# Swapping side chains in a minibinder against a DUF3081 protein

The target is a DUF3081 domain-containing protein from Gammaproteobacteria.

Target sequence: MTHHWATRDALLLFDVIVSTGQYSEGARELSGIRAWHDYDGYTCWLSFKDLTLTITFHGGLLIECDHKQTRDEFDQQGRHLLATRKARR

Starting binder sequence: SSEEKKEKLKAFMQKLVEKDPDLKYEFVMIQKYAYKDLDKYSEEQQKEIIMKHARGLNPELAKLIEELGMSLDEFKEGYKEFAEELEKELEQ

Backbone model:
Amino acid sequence: MTHHWATRDALLLFDVIVSTGQYSEGARELSGIRAWHDYDGYTCWLSFKDLTLTITFHGGLLIECDHKQTRDEFDQQGRHLLATRKARR
Amino acid sequence: SSEEKKEKLKAFMQKLVEKDPDLKYEFVMIQKYAYKDLDKYSEEQQKEIIMKHARGLNPELAKLIEELGMSLDEFKEGYKEFAEELEKELEQ
Repeated sequence: MTHHWATRDALLLFDVIVSTGQYSEGARELSGIRAWHDYDGYTCWLSFKDLTLTITFHGGLLIECDHKQTRDEFDQQGRHLLATRKARR
Repeated sequence: SSEEKKEKLKAFMQKLVEKDPDLKYEFVMIQKYAYKDLDKYSEEQQKEIIMKHARGLNPELAKLIEELGMSLDEFKEGYKEFAEELEKELEQ
């Protein structure tokens, strides 16, 4: 069953990755999820393998992924990171 | 006064959050990822970034910023103060 991402939760996941992940090649990475944003912060991205999640402030959330297995892995990892985010503070 | 402009800005943003509590997350993330490092851009670019986000959040917020005649420093300080208070609330 595919998890539905609310914009709020996607932004929180983005924040977890950027604030606690390792810097690598223009992005921050945690648990295989990469996060970056454009110059003015209007658009934020998360990637995981062939999956890309795009967040536009005051706009929509778009998930692009070719493989259901990749989507399921992302959903599981993202929910875990959100569930444990306060423990990493 | 500068303090009066900031208090009017905060009061308006607080009303927006009261109508839509999920805006707390957007206000906080905009501070972190759009506004925190603005001073590396020209003043014209900073104004463009601020107004782009303000219009996206609420067109009346963008109008208020212009009507108050806020300087960039006044806006950035007032917004930062508000966003930091919201972040503390979200971490409870």

All structures and outcomes here are computed predictions, not experimental measurements.

## 1. Y33R

Would you expect Y33R, in the binder's second helix, to destabilise the complex?

Prediction: Yes, it is likely much less stable than with the starting design, our incumbent. Binder Tyr33 rests against the target's Phe14, Val18 and His37 and hydrogen-bonds to its Asp15. With arginine, no reliable pose emerges. A flexible, charged side chain probably suits this largely nonpolar patch poorly.

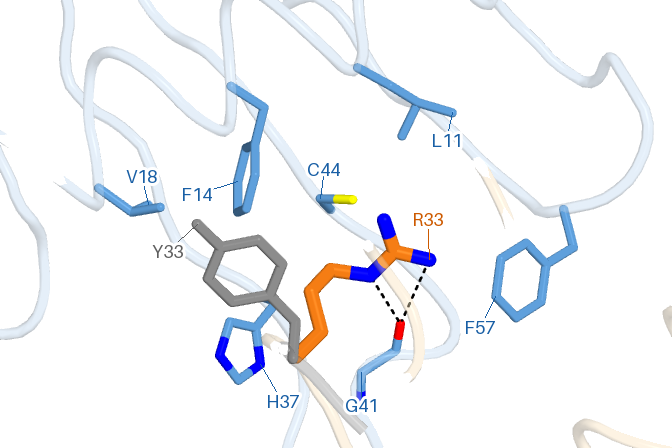
Y33R, with the old side chain gray, the new one orange and target residues blue, including Phe14, Val18 and His37. The close-ups each come from a single predicted structure, whose polar contacts are dashed; a bond that most other predictions lack is treated as absent in the text.

## 2. G78A

Suppose G78A were present in the fifth helix. Would this mutant be a poorer binder?

Prediction: No, it is expected to be about as good as before. Neither glycine nor alanine keeps up any contact with the target here, and the incumbent stays.

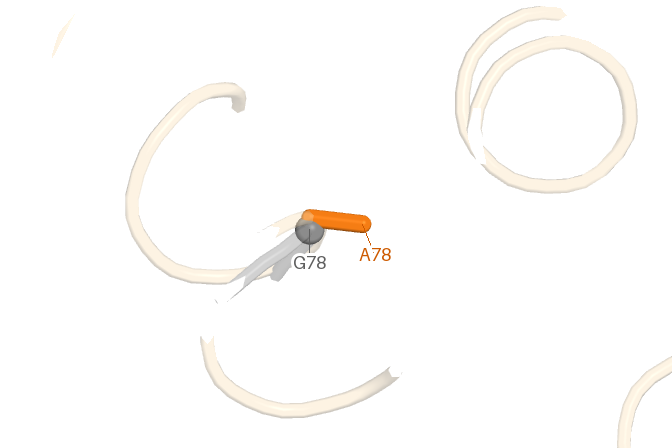
G78A, with no target residue near enough to draw.

## 3. G56L

Could G56L, in the third helix, boost the binder's predicted affinity?

Prediction: No, it likely reduces binding. Binder Gly56 only grazes target His58. Leucine leans on the target's Tyr42 and His58, but binder Glu26 loses its packing against target Phe57. The added bulk may disturb the fit against these target loops.

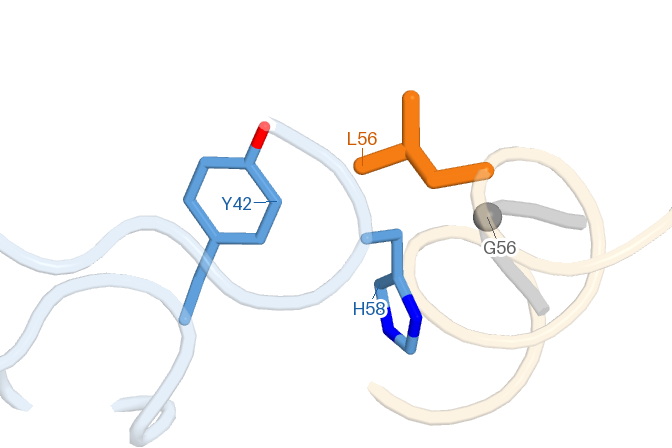
G56L beside target Tyr42 and His58.

## 4. K32E

Compared with the incumbent, does the K32E mutant have improved predicted binding?

Prediction: No, modelled binding declines. Lys32, on the binder's second helix, forms a salt bridge with target Asp15. Glutamate finds no lasting partner, and probably replaces that attraction with repulsion between like charges.

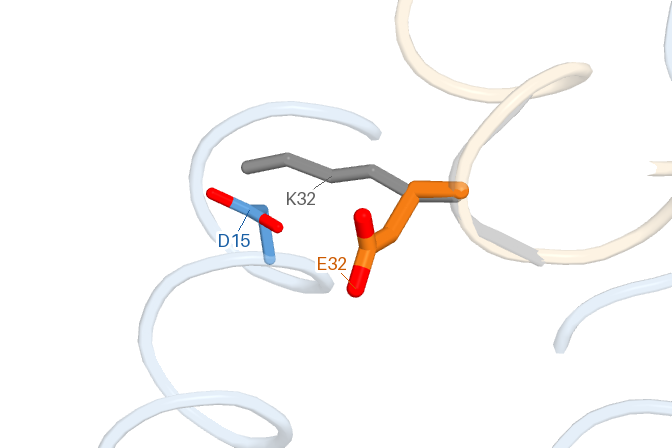
K32E beside target Asp15.

## 5. A34T

In the model, does A34T in the binder's second helix tighten or loosen the complex?

Prediction: It loosens the modelled complex. Binder Ala34 just brushes target Asp40 and Gly41. Threonine presses against Asp40 and hydrogen-bonds to its backbone, yet binder Met29 loses target Leu12 and binder His53 loses target Phe57. The branched side chain seems to cost more elsewhere than it gains locally.

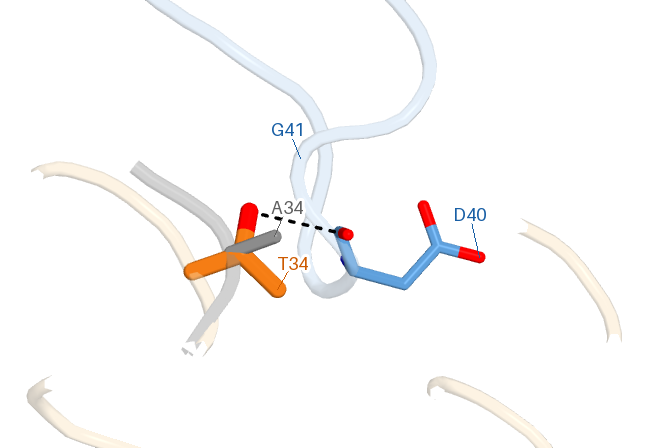
A34T beside target Asp40 and Gly41.

## 6. Y41D

Would you expect Y41D, in a binder loop, to destabilise the complex?

Prediction: No, stability likely stays the same, and the swap is not kept. Binder Tyr41 lies against target Tyr39 and hydrogen-bonds to its backbone. Aspartate gives up the packing but makes its own hydrogen bond to Tyr39, which may compensate.

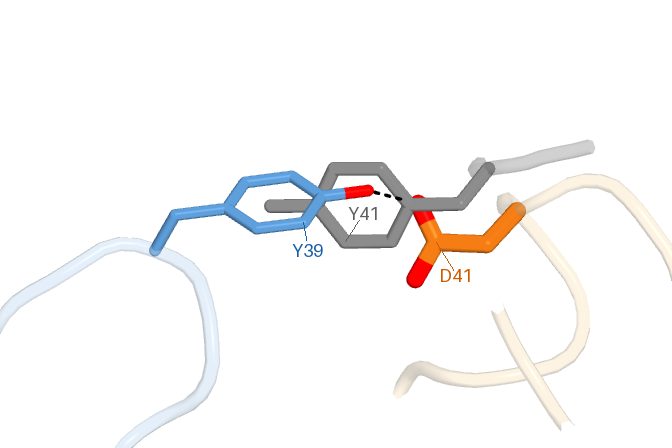
Y41D beside target Tyr39.

## 7. Y25N

Suppose the second helix carried Y25N. Would this mutant be a poorer binder?

Prediction: Yes, a poorer one is expected. Binder Tyr25 contacts target Arg8 and Leu12, whereas the smaller asparagine reaches only Leu12. Binder Asp22 also loses its salt bridge to Arg8, suggesting that tyrosine helps hold the arginine in place.

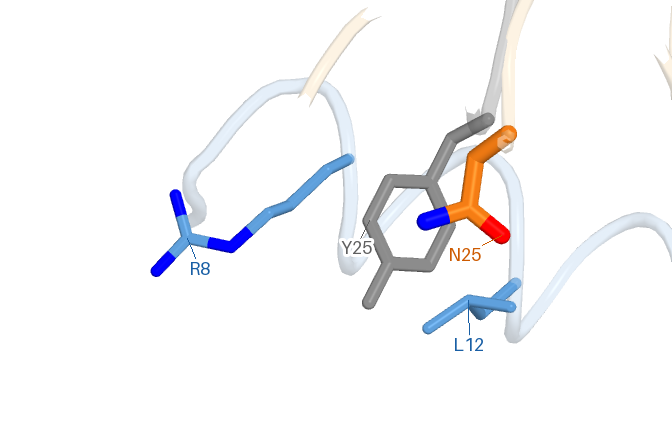
Y25N beside target Arg8 and Leu12.

## 8. E26L

Could E26L, in the second helix, boost the binder's predicted affinity?

Prediction: No, binding likely stays level, so the incumbent remains. Binder Glu26 touches target Phe57 and hydrogen-bonds to the backbone and side chain of target His58. Leucine instead nestles against target Leu11 and Phe57, while binder Leu57 parts from His58. Nonpolar gains may roughly offset these losses.

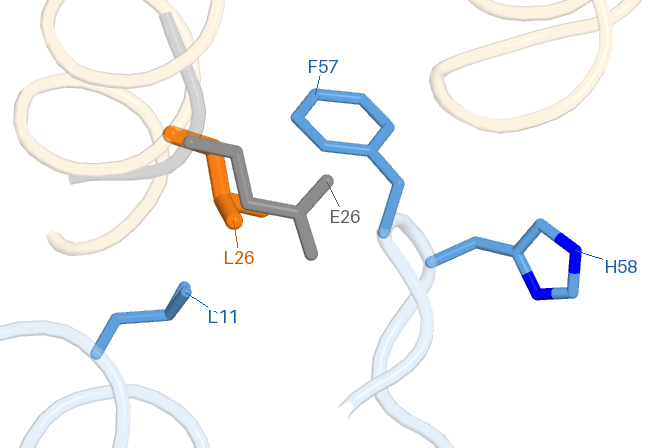
E26L among target Leu11, Phe57 and His58.

## 9. Y41L

Set against the incumbent, does the loop mutant Y41L show improved predicted binding?

Prediction: No, modelled binding is on a par, and tyrosine stays. Leucine gives up the packing and hydrogen bond with target Tyr39. Meanwhile binder Ala34 settles against target Gly41, perhaps making up the difference.

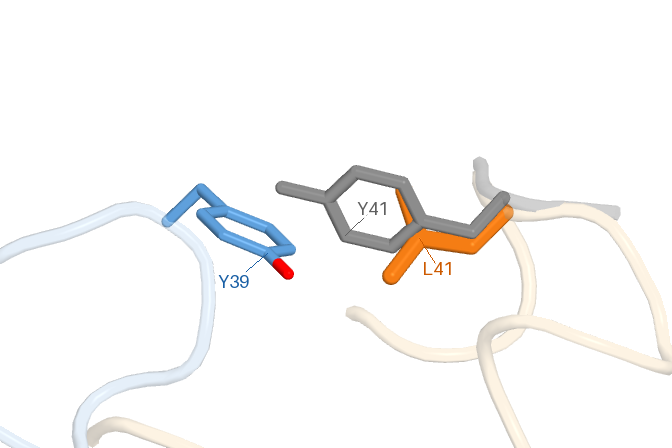
Y41L beside target Tyr39.

## 10. E26S

Does E26S, in the binder's second helix, tighten or loosen the modelled complex?

Prediction: It tightens the modelled complex, and this mutant becomes the incumbent. Serine trades glutamate's contacts with target Phe57 and His58 for a hydrogen bond to the Phe57 backbone. Binder Tyr33 now reaches Phe57 and binder Ala34 meets target Gly41, though binder His53 leaves Phe57. Since leucine brings no gain here, a short polar side chain may be what lets the helix seat better.

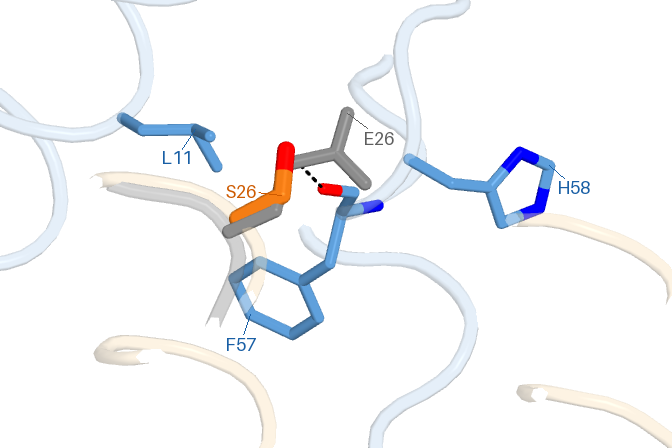
E26S among target Leu11, Phe57 and His58.

## 11. H53I

Would you expect H53I, in the binder's third helix, to destabilise the complex?

Prediction: Yes, the complex is likely greatly destabilised. Binder His53 hydrogen-bonds to the backbone of target Asp40 and Gly41 and rests on target Tyr42. Isoleucine keeps only the packing, while binder Tyr33 loses target Phe57 and binder Leu57 loses target His58. Histidine's polar ring probably anchors the binder to this loop as a hydrocarbon cannot.

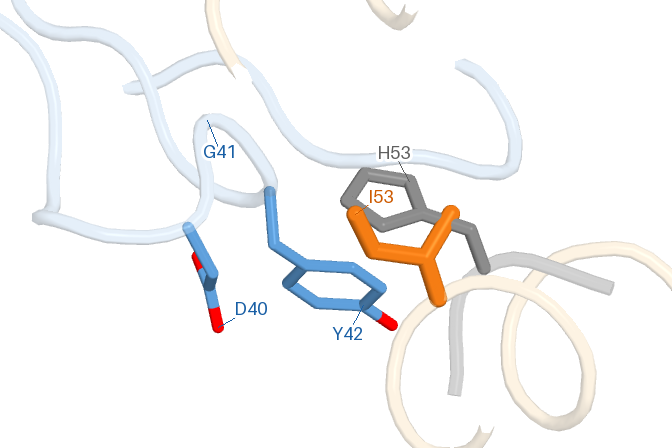
H53I beside target Asp40, Gly41 and Tyr42.

## 12. E91D

Suppose E91D were present in the fifth helix. Would this mutant be a poorer binder?

Prediction: No, it is expected to be about as good, and glutamate is retained. In the incumbent, binder Glu91 only skims target Arg89, so little seems lost when the shorter aspartate falls out of contact.

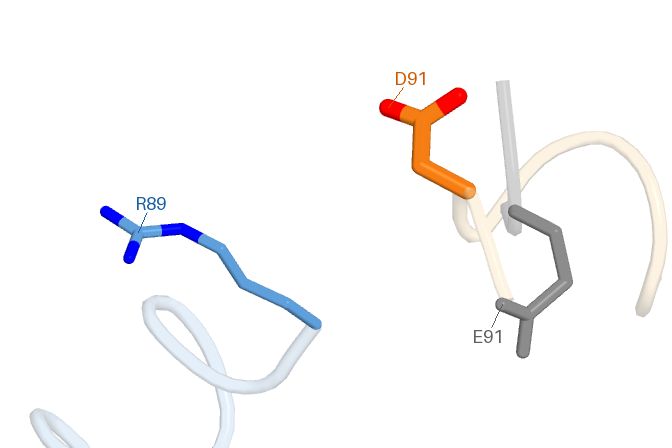
E91D near target Arg89.

## 13. Y41F

Could the loop swap Y41F boost the binder's predicted affinity?

Prediction: Yes, it likely boosts binding, and joins E26S in the incumbent. Phenylalanine stays against target Tyr39 but drops tyrosine's hydrogen bond to that residue's backbone. The contacts alone do not explain the gain; possibly the hydroxyl costs more to remove from water than its bond repays.

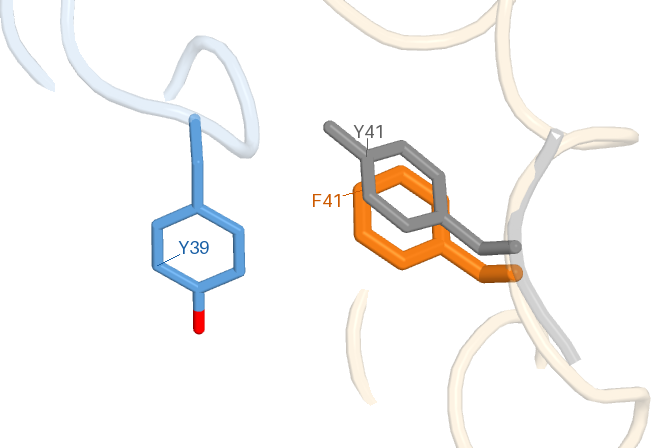
Y41F beside target Tyr39.

## 14. Y25F

Compared with the incumbent, does Y25F in the binder's second helix improve predicted binding?

Prediction: No, modelled binding declines. Phenylalanine keeps tyrosine's contacts with target Arg8 and Leu12 and adds target Leu11. However, binder Met29 loses both leucines, and binder Asp22 loses its salt bridge to Arg8. Without its hydroxyl, the ring may shift and displace its neighbours.

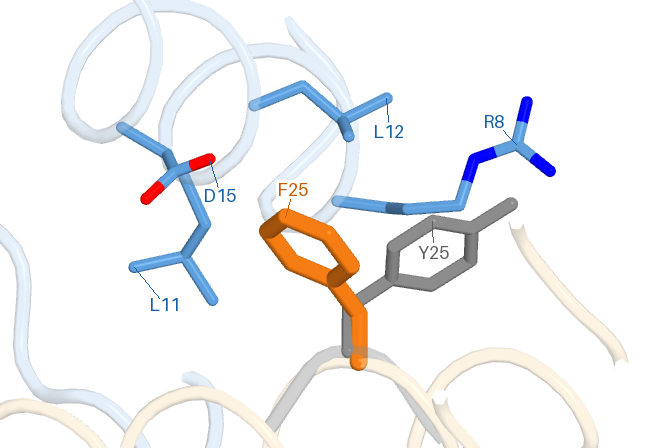
Y25F among target Arg8, Leu11, Leu12 and Asp15.

## 15. G56Y

In the model, does G56Y in the binder's third helix tighten or loosen the complex?

Prediction: It loosens the modelled complex greatly. The backbone of binder Gly56 now hydrogen-bonds to target His58. Tyrosine replaces that bond with packing against target Tyr42 and His58, and binder His53 exchanges its bond to the target's Gly41 backbone for one to His58. As with leucine, there seems to be too little room.

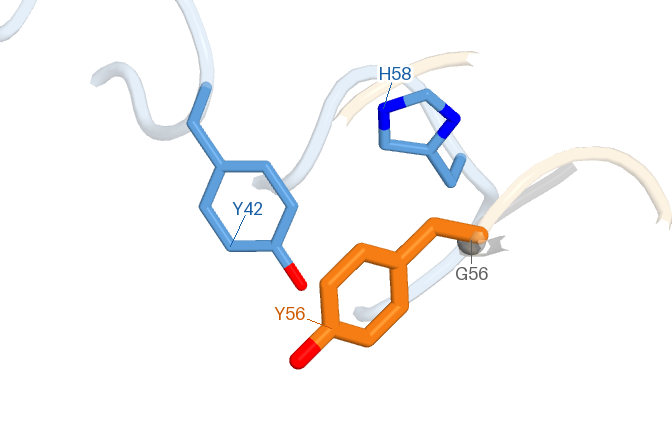
G56Y beside target Tyr42 and His58.

## 16. D22E

Would you expect D22E, in the binder's second helix, to destabilise the complex?

Prediction: Yes, the complex is likely destabilised. Glutamate still touches target Arg8 but lacks aspartate's salt bridge to it, and binder His53 loses its bond to the backbone of target Gly41. The charge is unchanged, so the extra length probably spoils the geometry.

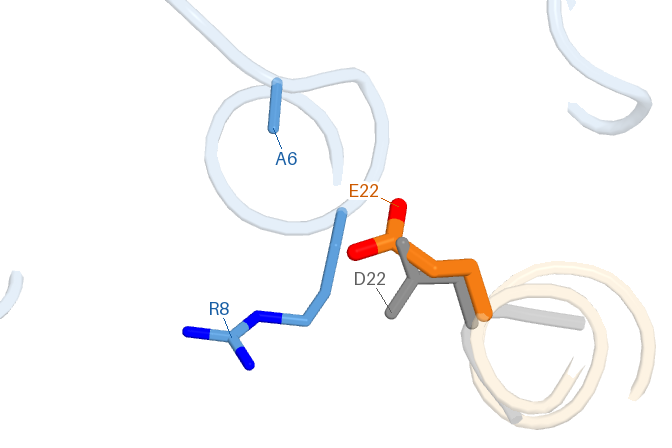
D22E beside target Ala6 and Arg8.

## 17. F41Q

Suppose the binder's loop carried F41Q. Would this mutant be a poorer binder?

Prediction: Yes, a poorer one is expected. Binder Phe41 lies against target Tyr39, whereas glutamine holds no stable contact. A flexible amide apparently cannot replace the packing between aromatic residues.

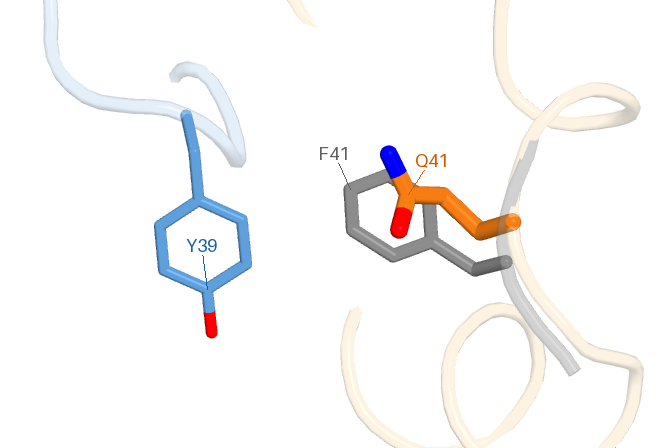
F41Q beside target Tyr39.

## 18. Y33L

Could Y33L, in the second helix, boost the binder's predicted affinity?

Prediction: No, it likely reduces binding sharply. Leucine keeps the target's Phe14 and Phe57 but loses its Val18, its His37 and the hydrogen bond to its Asp15. Binder His53 regains Phe57, but binder Ser26, Met29 and Ala34 lose their links to target Phe57, Leu12 and Gly41, respectively. Nonpolar character alone seems insufficient without tyrosine's reach and hydroxyl.

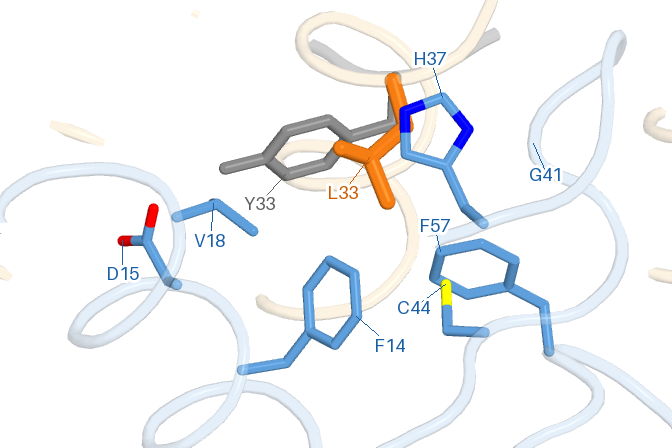
Y33L among target Phe14, Asp15, Val18, His37 and Phe57.

## 19. L90I

Set against the incumbent, does L90I in the binder's fifth helix improve predicted binding?

Prediction: Yes, modelled binding improves, and the swap is kept. Binder Leu90 has no lasting target contact, and isoleucine only brushes target Leu12 and Arg85. Its neighbour, binder Glu91, gains a salt bridge to Arg85, so the benefit may come indirectly, from a shift in how this helix sits.

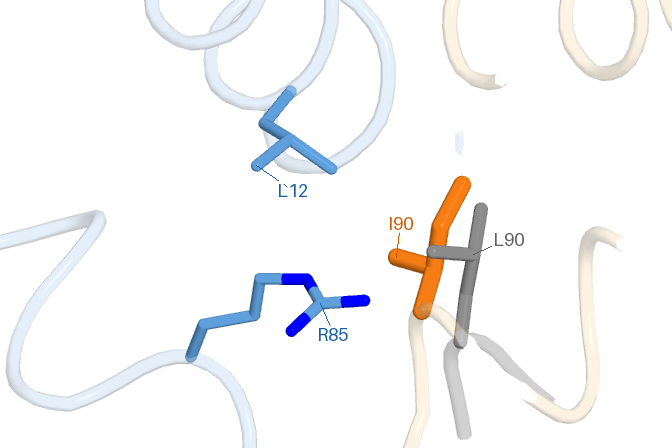
L90I near target Leu12 and Arg85.

## What this target wants from a binder

The best design carries E26S, Y41F and L90I. It is predicted to bind far better than the start, with a confidently modelled interface.

Final binder sequence: SSEEKKEKLKAFMQKLVEKDPDLKYSFVMIQKYAYKDLDKFSEEQQKEIIMKHARGLNPELAKLIEELGMSLDEFKEGYKEFAEELEKEIEQ

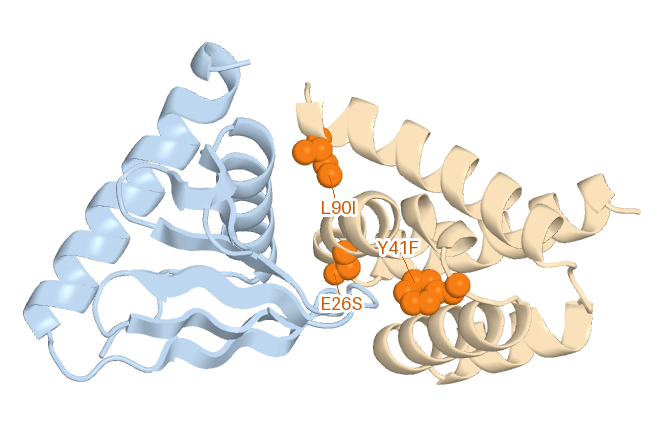
The whole final complex, with the target pale blue, the binder pale orange and the changed side chains as orange spheres.

On the binder's second helix, the predictions favor tyrosine at 33, spanning the patch around target Phe14 and bonding to target Asp15, with Lys32 supplying the opposite charge to that aspartate. Binder Asp22 and Tyr25 hold target Arg8, and a small polar Ser26 meets the backbone of target Phe57. Binder Met29 and Ile30 add nonpolar packing on Phe57, though neither is varied here.

On the third helix, they favor histidine at 53 to bond to the target's loop backbone, and glycine at 56. Elsewhere on the binder, they prefer phenylalanine at 41 against target Tyr39, and isoleucine at 90, beside the salt bridges from Glu91 to target Arg85 and Arg89.

The predictions argue most strongly against replacing binder Tyr33 or His53 or putting a large ring at 56. They also disfavor leucine at 56, threonine at 34, glutamine at 41 and a negative charge at 32. Even conservative swaps at 22 and 25 fare worse, and a new contact is worth weighing against whatever it displaces.